# Tuning a minibinder against endoribonuclease YbeY

The target was endoribonuclease YbeY from Synechococcales.

Target sequence: MITIDLAFSPASADLIDAADDEGTRSRLQEAGDWECELSAWIEALRQDHGNHCPEVVRTCDSLSLGISLLDDASIAELNLHWRQKPTPTDVLSFAALESEMPMVAGQELELGDIVVSVPTARRQALEQKHGLERELRWLVSHGLLHLLSWDHPDEDALAAMLQKQEHLLGMGSNVRS

Starting minibinder: GEYYLSEEQREELREVYRKYKNPRVRVYVNKRGAVLVRVRLSKGKAKIYHLLTLEEIIELIKQ

Modelled complex:
């Protein structure tokens, strides 16, 4: 089992709803459930012998990555600064494996950062008729695949990516249970 | 603008990072010179910054 060092930026208190269940609050405030699930997801992804996982990821002993949970304004500002797109988005990925100039120290393989808008995730969860915890997991799994060099330039690639996400999410459906 | 690093500033930043090698700080720069900095605050906690001047980034690296 691969070792994961997760750098976690929790949602600020104003993004947490009194009605949020325990699982949702854990995902908004703490790294532990994310670390466990990311470890399982990455292990499954790197054991796949297809061309869906970079070789350096398949062979490394430990990985580092970040998750940050922000509001709409903060992610829009980041999207504008980094991608010159002035709109909020649900998730952004900053892939270290594709970065022009990553500055990292240590022996861990750095994957990069996944940034999620909690308010957008709430709206999407309602639209999709599932809970916020499930939506957060969906968005993080999508961001993770992008950190691992998955992309969806056409409908076939998107379908493959979504199918992989469904597999990963099915693995972790009982993480809270 | 002020929050996009020139080629010279990126090289200066790279030299500072090599000197200090702060394992709590990760720096990403894209082709336009936009910067994302992640700072580890404690086990399982971090913060990201993205509207930083070169001086501010260097101060984070030196901590």
């Amino acid at each position: 089992m691969i070792t994961i060092d997760l750098a976690f930026s929790p949602a600020s208190a104003d993004l947490i709803d009194a009605a949020d269940d325990e699982g949702t609050r854990s995902r908004l405030q703490e790294a532990g459930d994310w670390e466990c699930e990311l470890s399982a997801w990455i292990e499954a992804l790197r054991q796949d012998h297809g061309n869906h996982c970079p070789e350096v990821v398949r062979t490394c002993d430990s990985l580092s990555l970040g998750i940050s949970l922000l509001d709409d304004a903060s992610i829009a500002e980041l999207n504008l600064h980094w991608r010159q797109k002035p709109t909020p988005t649900d998730v952004l990925s900053f892939a270290a494996l594709e970065s022009e100039m990553p500055m990292v120290a240590g022996q861990e393989l750095e994957l990069g950062d996944i940034v999620v808008s909690v308010p957008t995730a709430r709206r999407q969860a309602l639209e999709q008729k599932h809970g916020l915890e499930r939506e957060l997991r969906w968005l993080v799994s999508h961001g993770l695949l992008h950190l691992l060099s998955w992309d969806h330039p056409d409908e076939d690639a998107l379908a493959a990516m979504l199918q992989k996400q469904e597999h990963l999410l099915g693995m972790g459906s009982n993480v809270r249970s | 603008g002020e929050y996009y690093l020139s080629e010279e500033q990126r090289e200066e930043l790279r030299e500072v990072y090599r000197k200090y090698k702060n394992p709590r700080v990760r720096v990403y720069v894209n082709k336009r010179g936009a910067v994302l900095v992640r700072v580890r605050l404690s086990k399982g906690k971090a913060k990201i910054y993205h509207l930083l001047t070169l001086e501010e980034i260097i101060e984070l690296i030196k901590q």

All structures and binding outcomes described here were computed, and none was measured in an experiment.

## 1. Ala46 to Asp

Changing the binder's Ala46 to Asp, in its third strand, gave a poorer predicted binder. Like alanine, aspartate rested against target Ala7 and made backbone hydrogen bonds with Phe8 and Ser9, and it added a bond to the Phe8 backbone. The cost of holding a charge so close to the target's strand may have outweighed that gain.

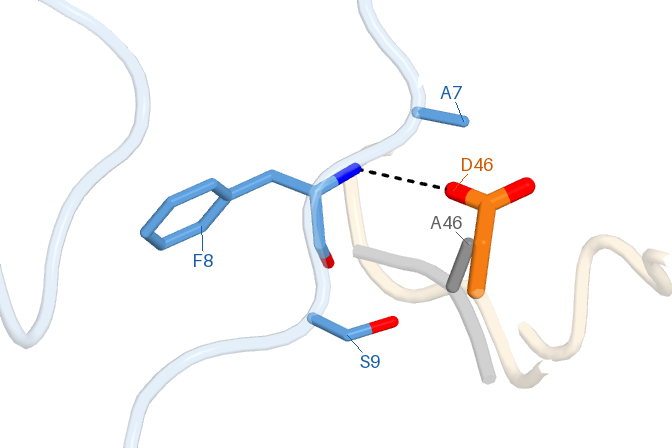
Binder Ala46 (gray) to Asp (orange), with target Ala7, Phe8 and Ser9 in blue. These views use one predicted model apiece and draw its polar contacts as dashes; the text counts only contacts that most of the models share.

## 2. Lys21 to Val and Arg38 to Met

This candidate combined Lys21 to Val in a binder loop with Arg38 to Met in the second strand, and the predicted effect was negative. Valine gained contact with target Val104 and Gln107. Methionine still touched target Ala7 but gave up arginine's salt bridges to Glu110 and Asp113. That loss is a plausible cause, although the substitutions were not tested separately.

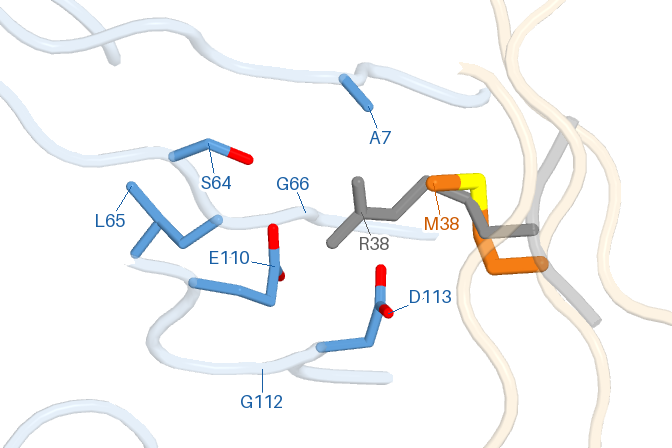
Binder Arg38 to Met, near target Ala7, Glu110 and Asp113.

## 3. Arg40 to Lys

Arg40 to Lys, in the binder's second strand, left predicted binding about the same. Lysine lost contact with target Ala7 but preserved the salt bridge to Asp5, suggesting that a positive charge sufficed in this setting. The starting design stayed in place.

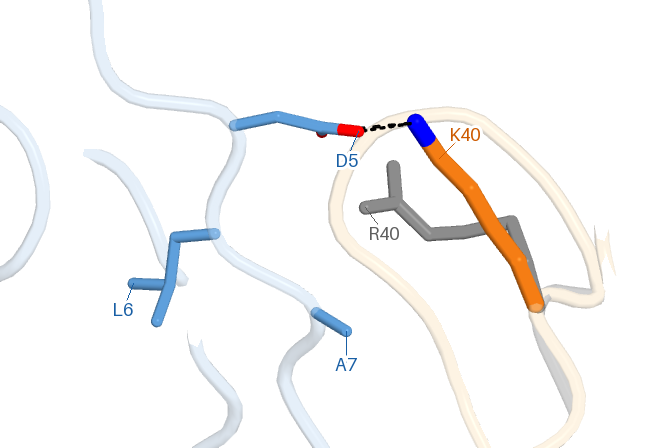
Binder Arg40 to Lys, beside target Asp5, Leu6 and Ala7.

## 4. Arg26 to Trp

In the binder's first strand, Arg26 to Trp had a negative predicted effect. Arginine had touched target Val104 and formed salt bridges with Glu108 and Glu110, whereas tryptophan engaged only Glu110, through packing and a hydrogen bond. Its large, rigid ring may have fitted this polar patch badly.

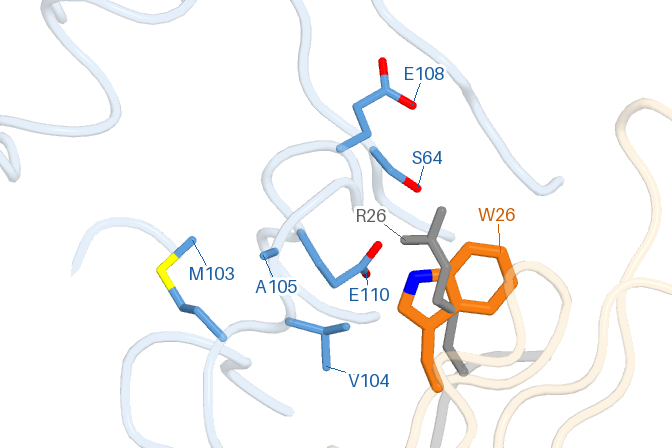
Binder Arg26 to Trp, with target Val104, Glu108 and Glu110.

## 5. Pro23 to Lys

The predicted effect of Pro23 to Lys, in a binder loop, was neutral, and it was not kept. Lysine settled against target Ala105, which proline had only grazed, but this extra contact apparently added little.

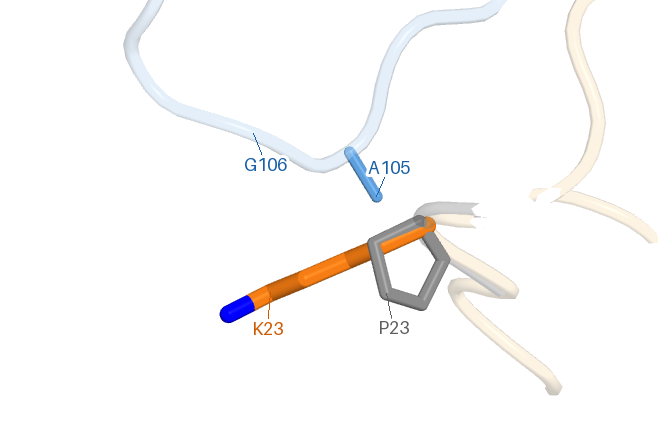
Binder Pro23 to Lys, near target Ala105 and Gly106.

## 6. Arg26 to Gln

Arg26 to Gln produced a better predicted binder. Glutamine gave up the salt bridges to target Glu108 and Glu110, but stayed against Val104 and both touched and hydrogen-bonded to Glu110. Elsewhere, binder Arg40 gained hydrogen bonds to target Ser64 and the Asp5 backbone, and binder Gly44 paired backbones with target Phe8.

Since tryptophan and glutamine both removed the charge, their opposite results may reflect fit, with the slimmer side chain letting nearby strands settle. This candidate became the best design so far.

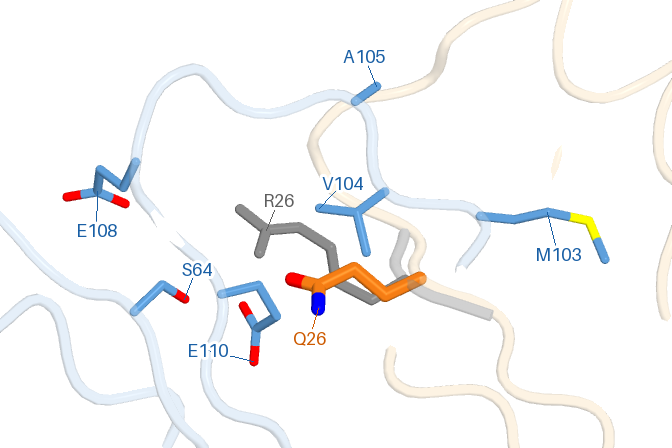
Binder Arg26 to Gln, with target Val104, Glu108 and Glu110.

## 7. Lys47 to Glu and His50 to Phe

Adding Lys47 to Glu in the binder's third strand and His50 to Phe in the following loop had a positive predicted effect. Position 47 only brushed target Ser9 before and after. Histidine had touched Glu77 and Leu78 on a target helix, hydrogen-bonding to Glu77. Phenylalanine lost that bond but extended the packing to target His81, while binder Ile48 gained contact with target Leu70.

A more hydrophobic ring plausibly suited this surface, though neither substitution was tested alone. Both were carried forward with Gln26.

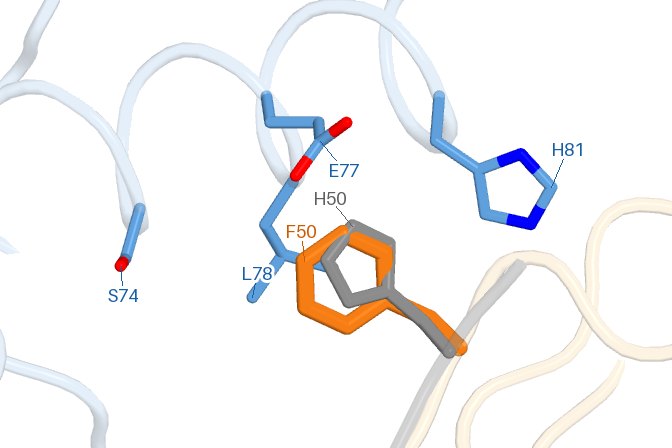
Binder His50 to Phe, beside target Ser74, Glu77, Leu78 and His81.

## 8. Lys31 to Arg and Phe50 to Ile

The loop substitutions Lys31 to Arg and Phe50 to Ile made a much poorer predicted binder than the best design so far. The binder shifted, and neither new residue held a lasting contact. Lysine had only grazed target Glu100, whereas phenylalanine had covered target Glu77, Leu78 and His81, so losing the ring seems the likelier cause.

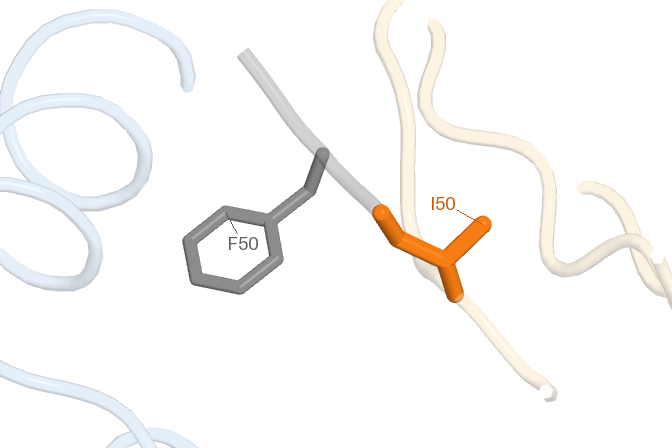
Binder Phe50 to Ile, with the previous binder overlaid on the new pose.

## 9. Val27 to Thr

Val27 to Thr, in the binder's first strand, had a strongly negative predicted effect. Threonine retained valine's contact with target Met101 and gained a backbone hydrogen bond to Ser99, so the local contacts do not explain the drop. Farther away, binder Tyr4 lost its packing and hydrogen bonds with target His81.

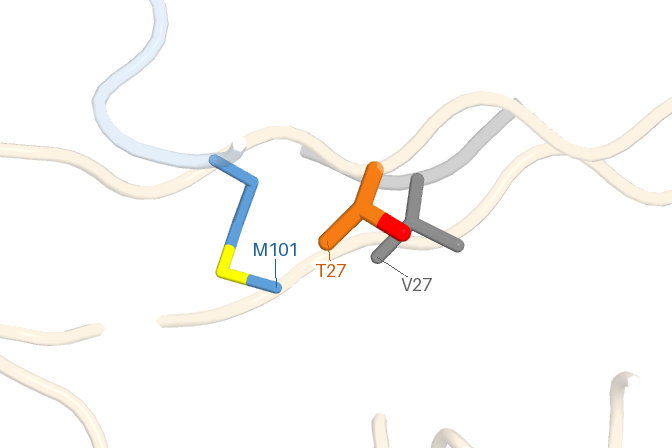
Binder Val27 to Thr, next to target Met101.

## 10. Arg14 to Leu and Phe50 to Ile

With Arg14 to Leu in its first helix and Phe50 to Ile, this candidate was a far poorer predicted binder. Arginine had lain against target Met101 and Pro102, and phenylalanine against the target helix. Neither replacement kept a steady contact, and the pose moved. A second large drop with Ile50 suggests that a branched side chain could not replace the flat ring, although Leu14 may have contributed.

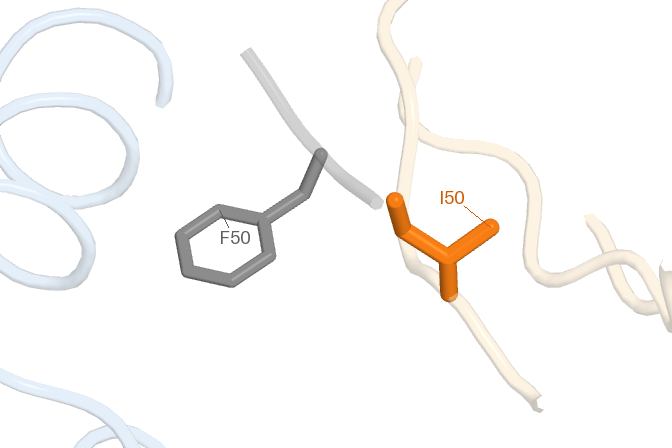
Binder Phe50 to Ile, with the earlier binder superimposed on this candidate's pose.

## 11. Phe50 to Tyr

Phe50 to Tyr made little difference to predicted binding. Tyrosine stayed against target Glu77 and Leu78, trading His81 packing for hydrogen bonds to Glu77 and the Ser74 backbone. The result supports a preference for a six-membered aromatic ring here. Phenylalanine was retained.

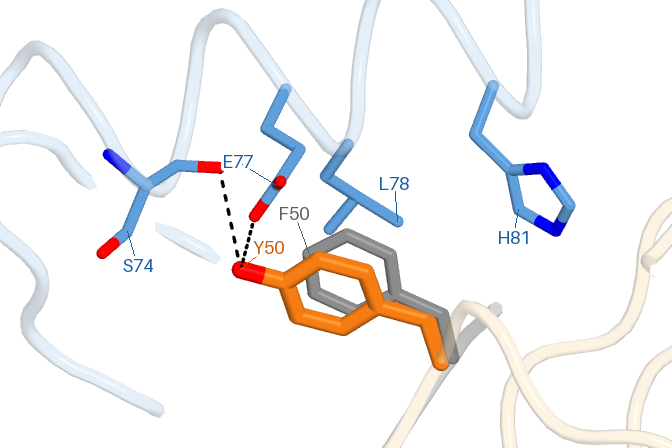
Binder Phe50 to Tyr, beside target Ser74, Glu77, Leu78 and His81.

## 12. Arg38 to Lys

For Arg38 to Lys, the predicted effect was negative. Lysine preserved the salt bridges to target Glu110 and Asp113 but no longer reached Ala7. Methionine had done the reverse, so this position may need both arginine's charge and its long, flat-tipped shape.

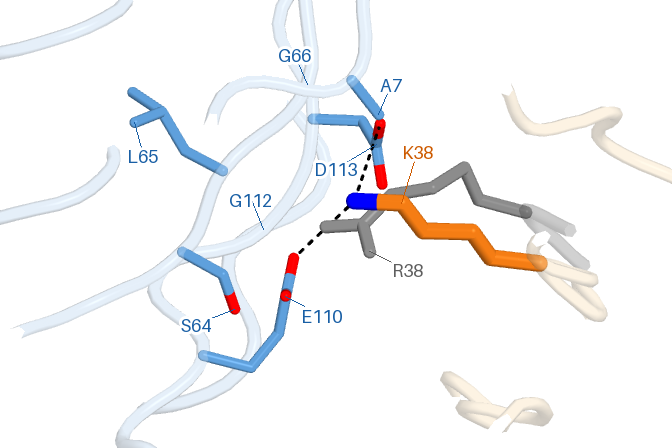
Binder Arg38 to Lys, near target Ala7, Glu110 and Asp113.

## 13. Ala34 to Gly and Leu36 to Tyr

Together, Ala34 to Gly and Leu36 to Tyr in the second strand yielded a poorer predicted binder. Glycine lost most of alanine's contact with target His81 and Trp82. Tyrosine kept leucine's target partners, Leu78 and Phe94, added Trp82 and Val115, and both touched and hydrogen-bonded to Asp113. Glycine may have loosened the strand, or tyrosine may have crowded the interface, but this candidate cannot distinguish the two.

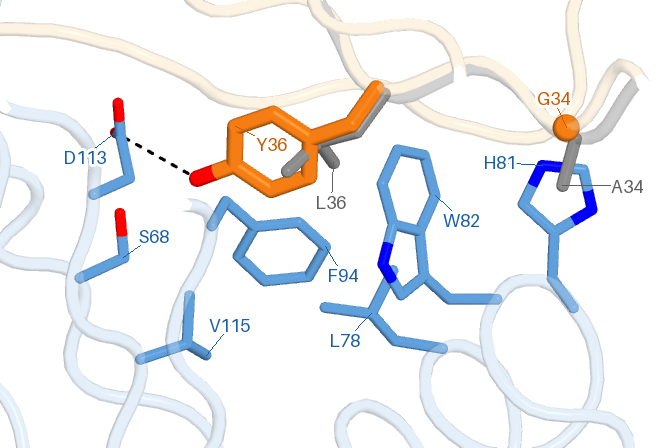
Binder Ala34 to Gly and Leu36 to Tyr, with target Leu78, His81, Trp82, Phe94 and Asp113.

## 14. Arg32 to Lys

Predicted binding was essentially unchanged by Arg32 to Lys, in a binder loop. Both side chains lay against target Gln84, and lysine added a hydrogen bond to it. Either long, basic residue seemed acceptable, and arginine stayed.

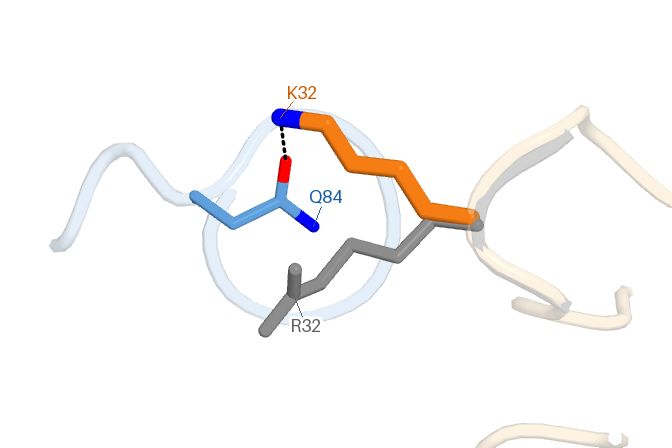
Binder Arg32 to Lys, next to target Gln84.

## 15. Val29 to Tyr and Asn30 to Tyr

Val29 to Tyr and Asn30 to Tyr, neighbors in the binder's first strand, had a large negative predicted effect. Position 29 exchanged packing against target Met101 for backbone hydrogen bonds with Ser99 and Glu100. Position 30 lost its hydrogen bond to the target's Trp82 backbone while spreading onto Phe94, Ala95 and Ser99. The binder moved, suggesting that the original arrangement had no room for both rings.

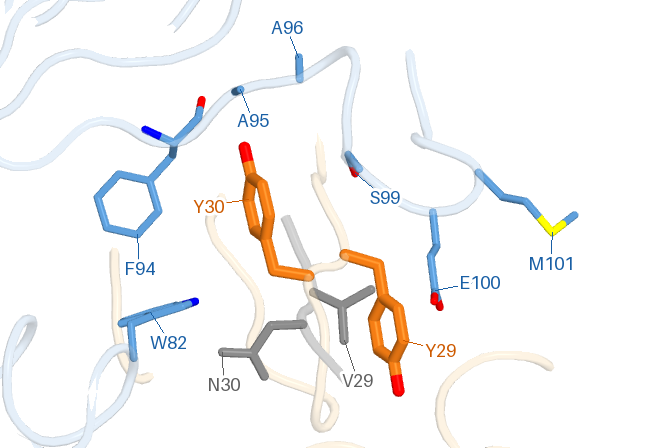
Binder Val29 to Tyr and Asn30 to Tyr, with target Trp82, Phe94, Ser99, Glu100 and Met101.

## 16. Arg40 to Lys and Ala46 to Lys

Pairing Arg40 to Lys with Ala46 to Lys resulted in a much poorer predicted binder. Binder Lys40 kept the salt bridge to target Asp5 but lost arginine's hydrogen bonds to Ser64 and the Asp5 backbone. Position 46 came away from target Ala7, Phe8 and Ser9 as the pose changed. Lys40 alone had been neutral, which points toward Lys46, but that earlier comparison came before Arg40 gained its extra bonds.

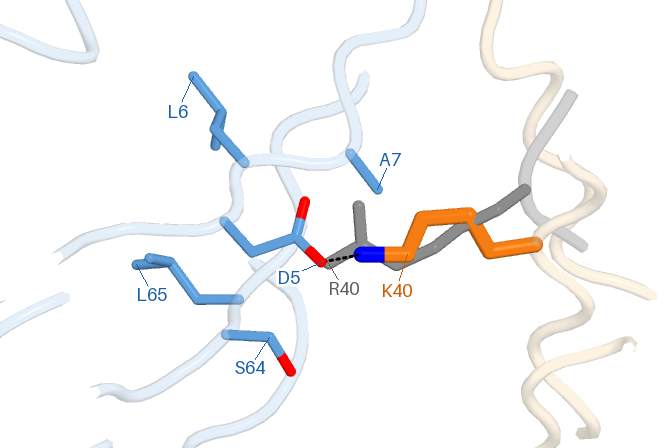
Binder Arg40 to Lys, near target Asp5, Ala7 and Ser64.

## The final design and what YbeY wants

Candidate 7 was the best overall, carrying Arg26 to Gln, Lys47 to Glu and His50 to Phe. It was a far better predicted binder than the starting design, with a confidently modelled interface.

Final sequence: GEYYLSEEQREELREVYRKYKNPRVQVYVNKRGAVLVRVRLSKGKAEIYFLLTLEEIIELIKQ

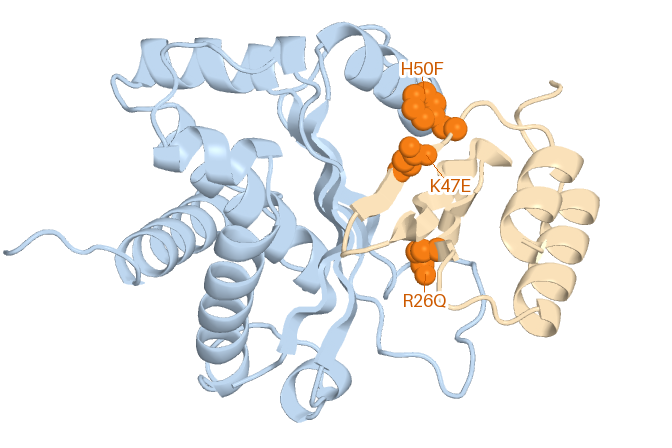
The final complex, with the target pale blue, the binder pale orange and the substituted side chains as orange spheres.

Against the target helix bearing Glu77, Leu78 and His81, the predictions favor Phe or Tyr at binder position 50. Binder Tyr4, Ala34, Leu36 and Leu51 also lined this helix, while binder Tyr28 spanned target Trp82, Phe94 and Asp113.

At the target's acidic residues, they favor binder Arg38 facing Glu110 and Asp113, and a basic residue at binder position 40 facing Asp5. Opposite charge was not always preferred: at binder position 26, neutral glutamine did better than arginine beside target Glu110.

Elsewhere, they favor keeping compact side chains: binder Ala46 where the backbone pairs with target Phe8, binder Val27 and Val29 against target Met101, and binder Asn30 beside target Trp82.

The predictions argue directly against Trp26, Thr27, Lys38 and Asp46 in the binder. Ile50, Met38, Lys46, Leu14, Gly34 with Tyr36, and tyrosines at 29 and 30 also look best avoided, though that evidence came only from paired substitutions.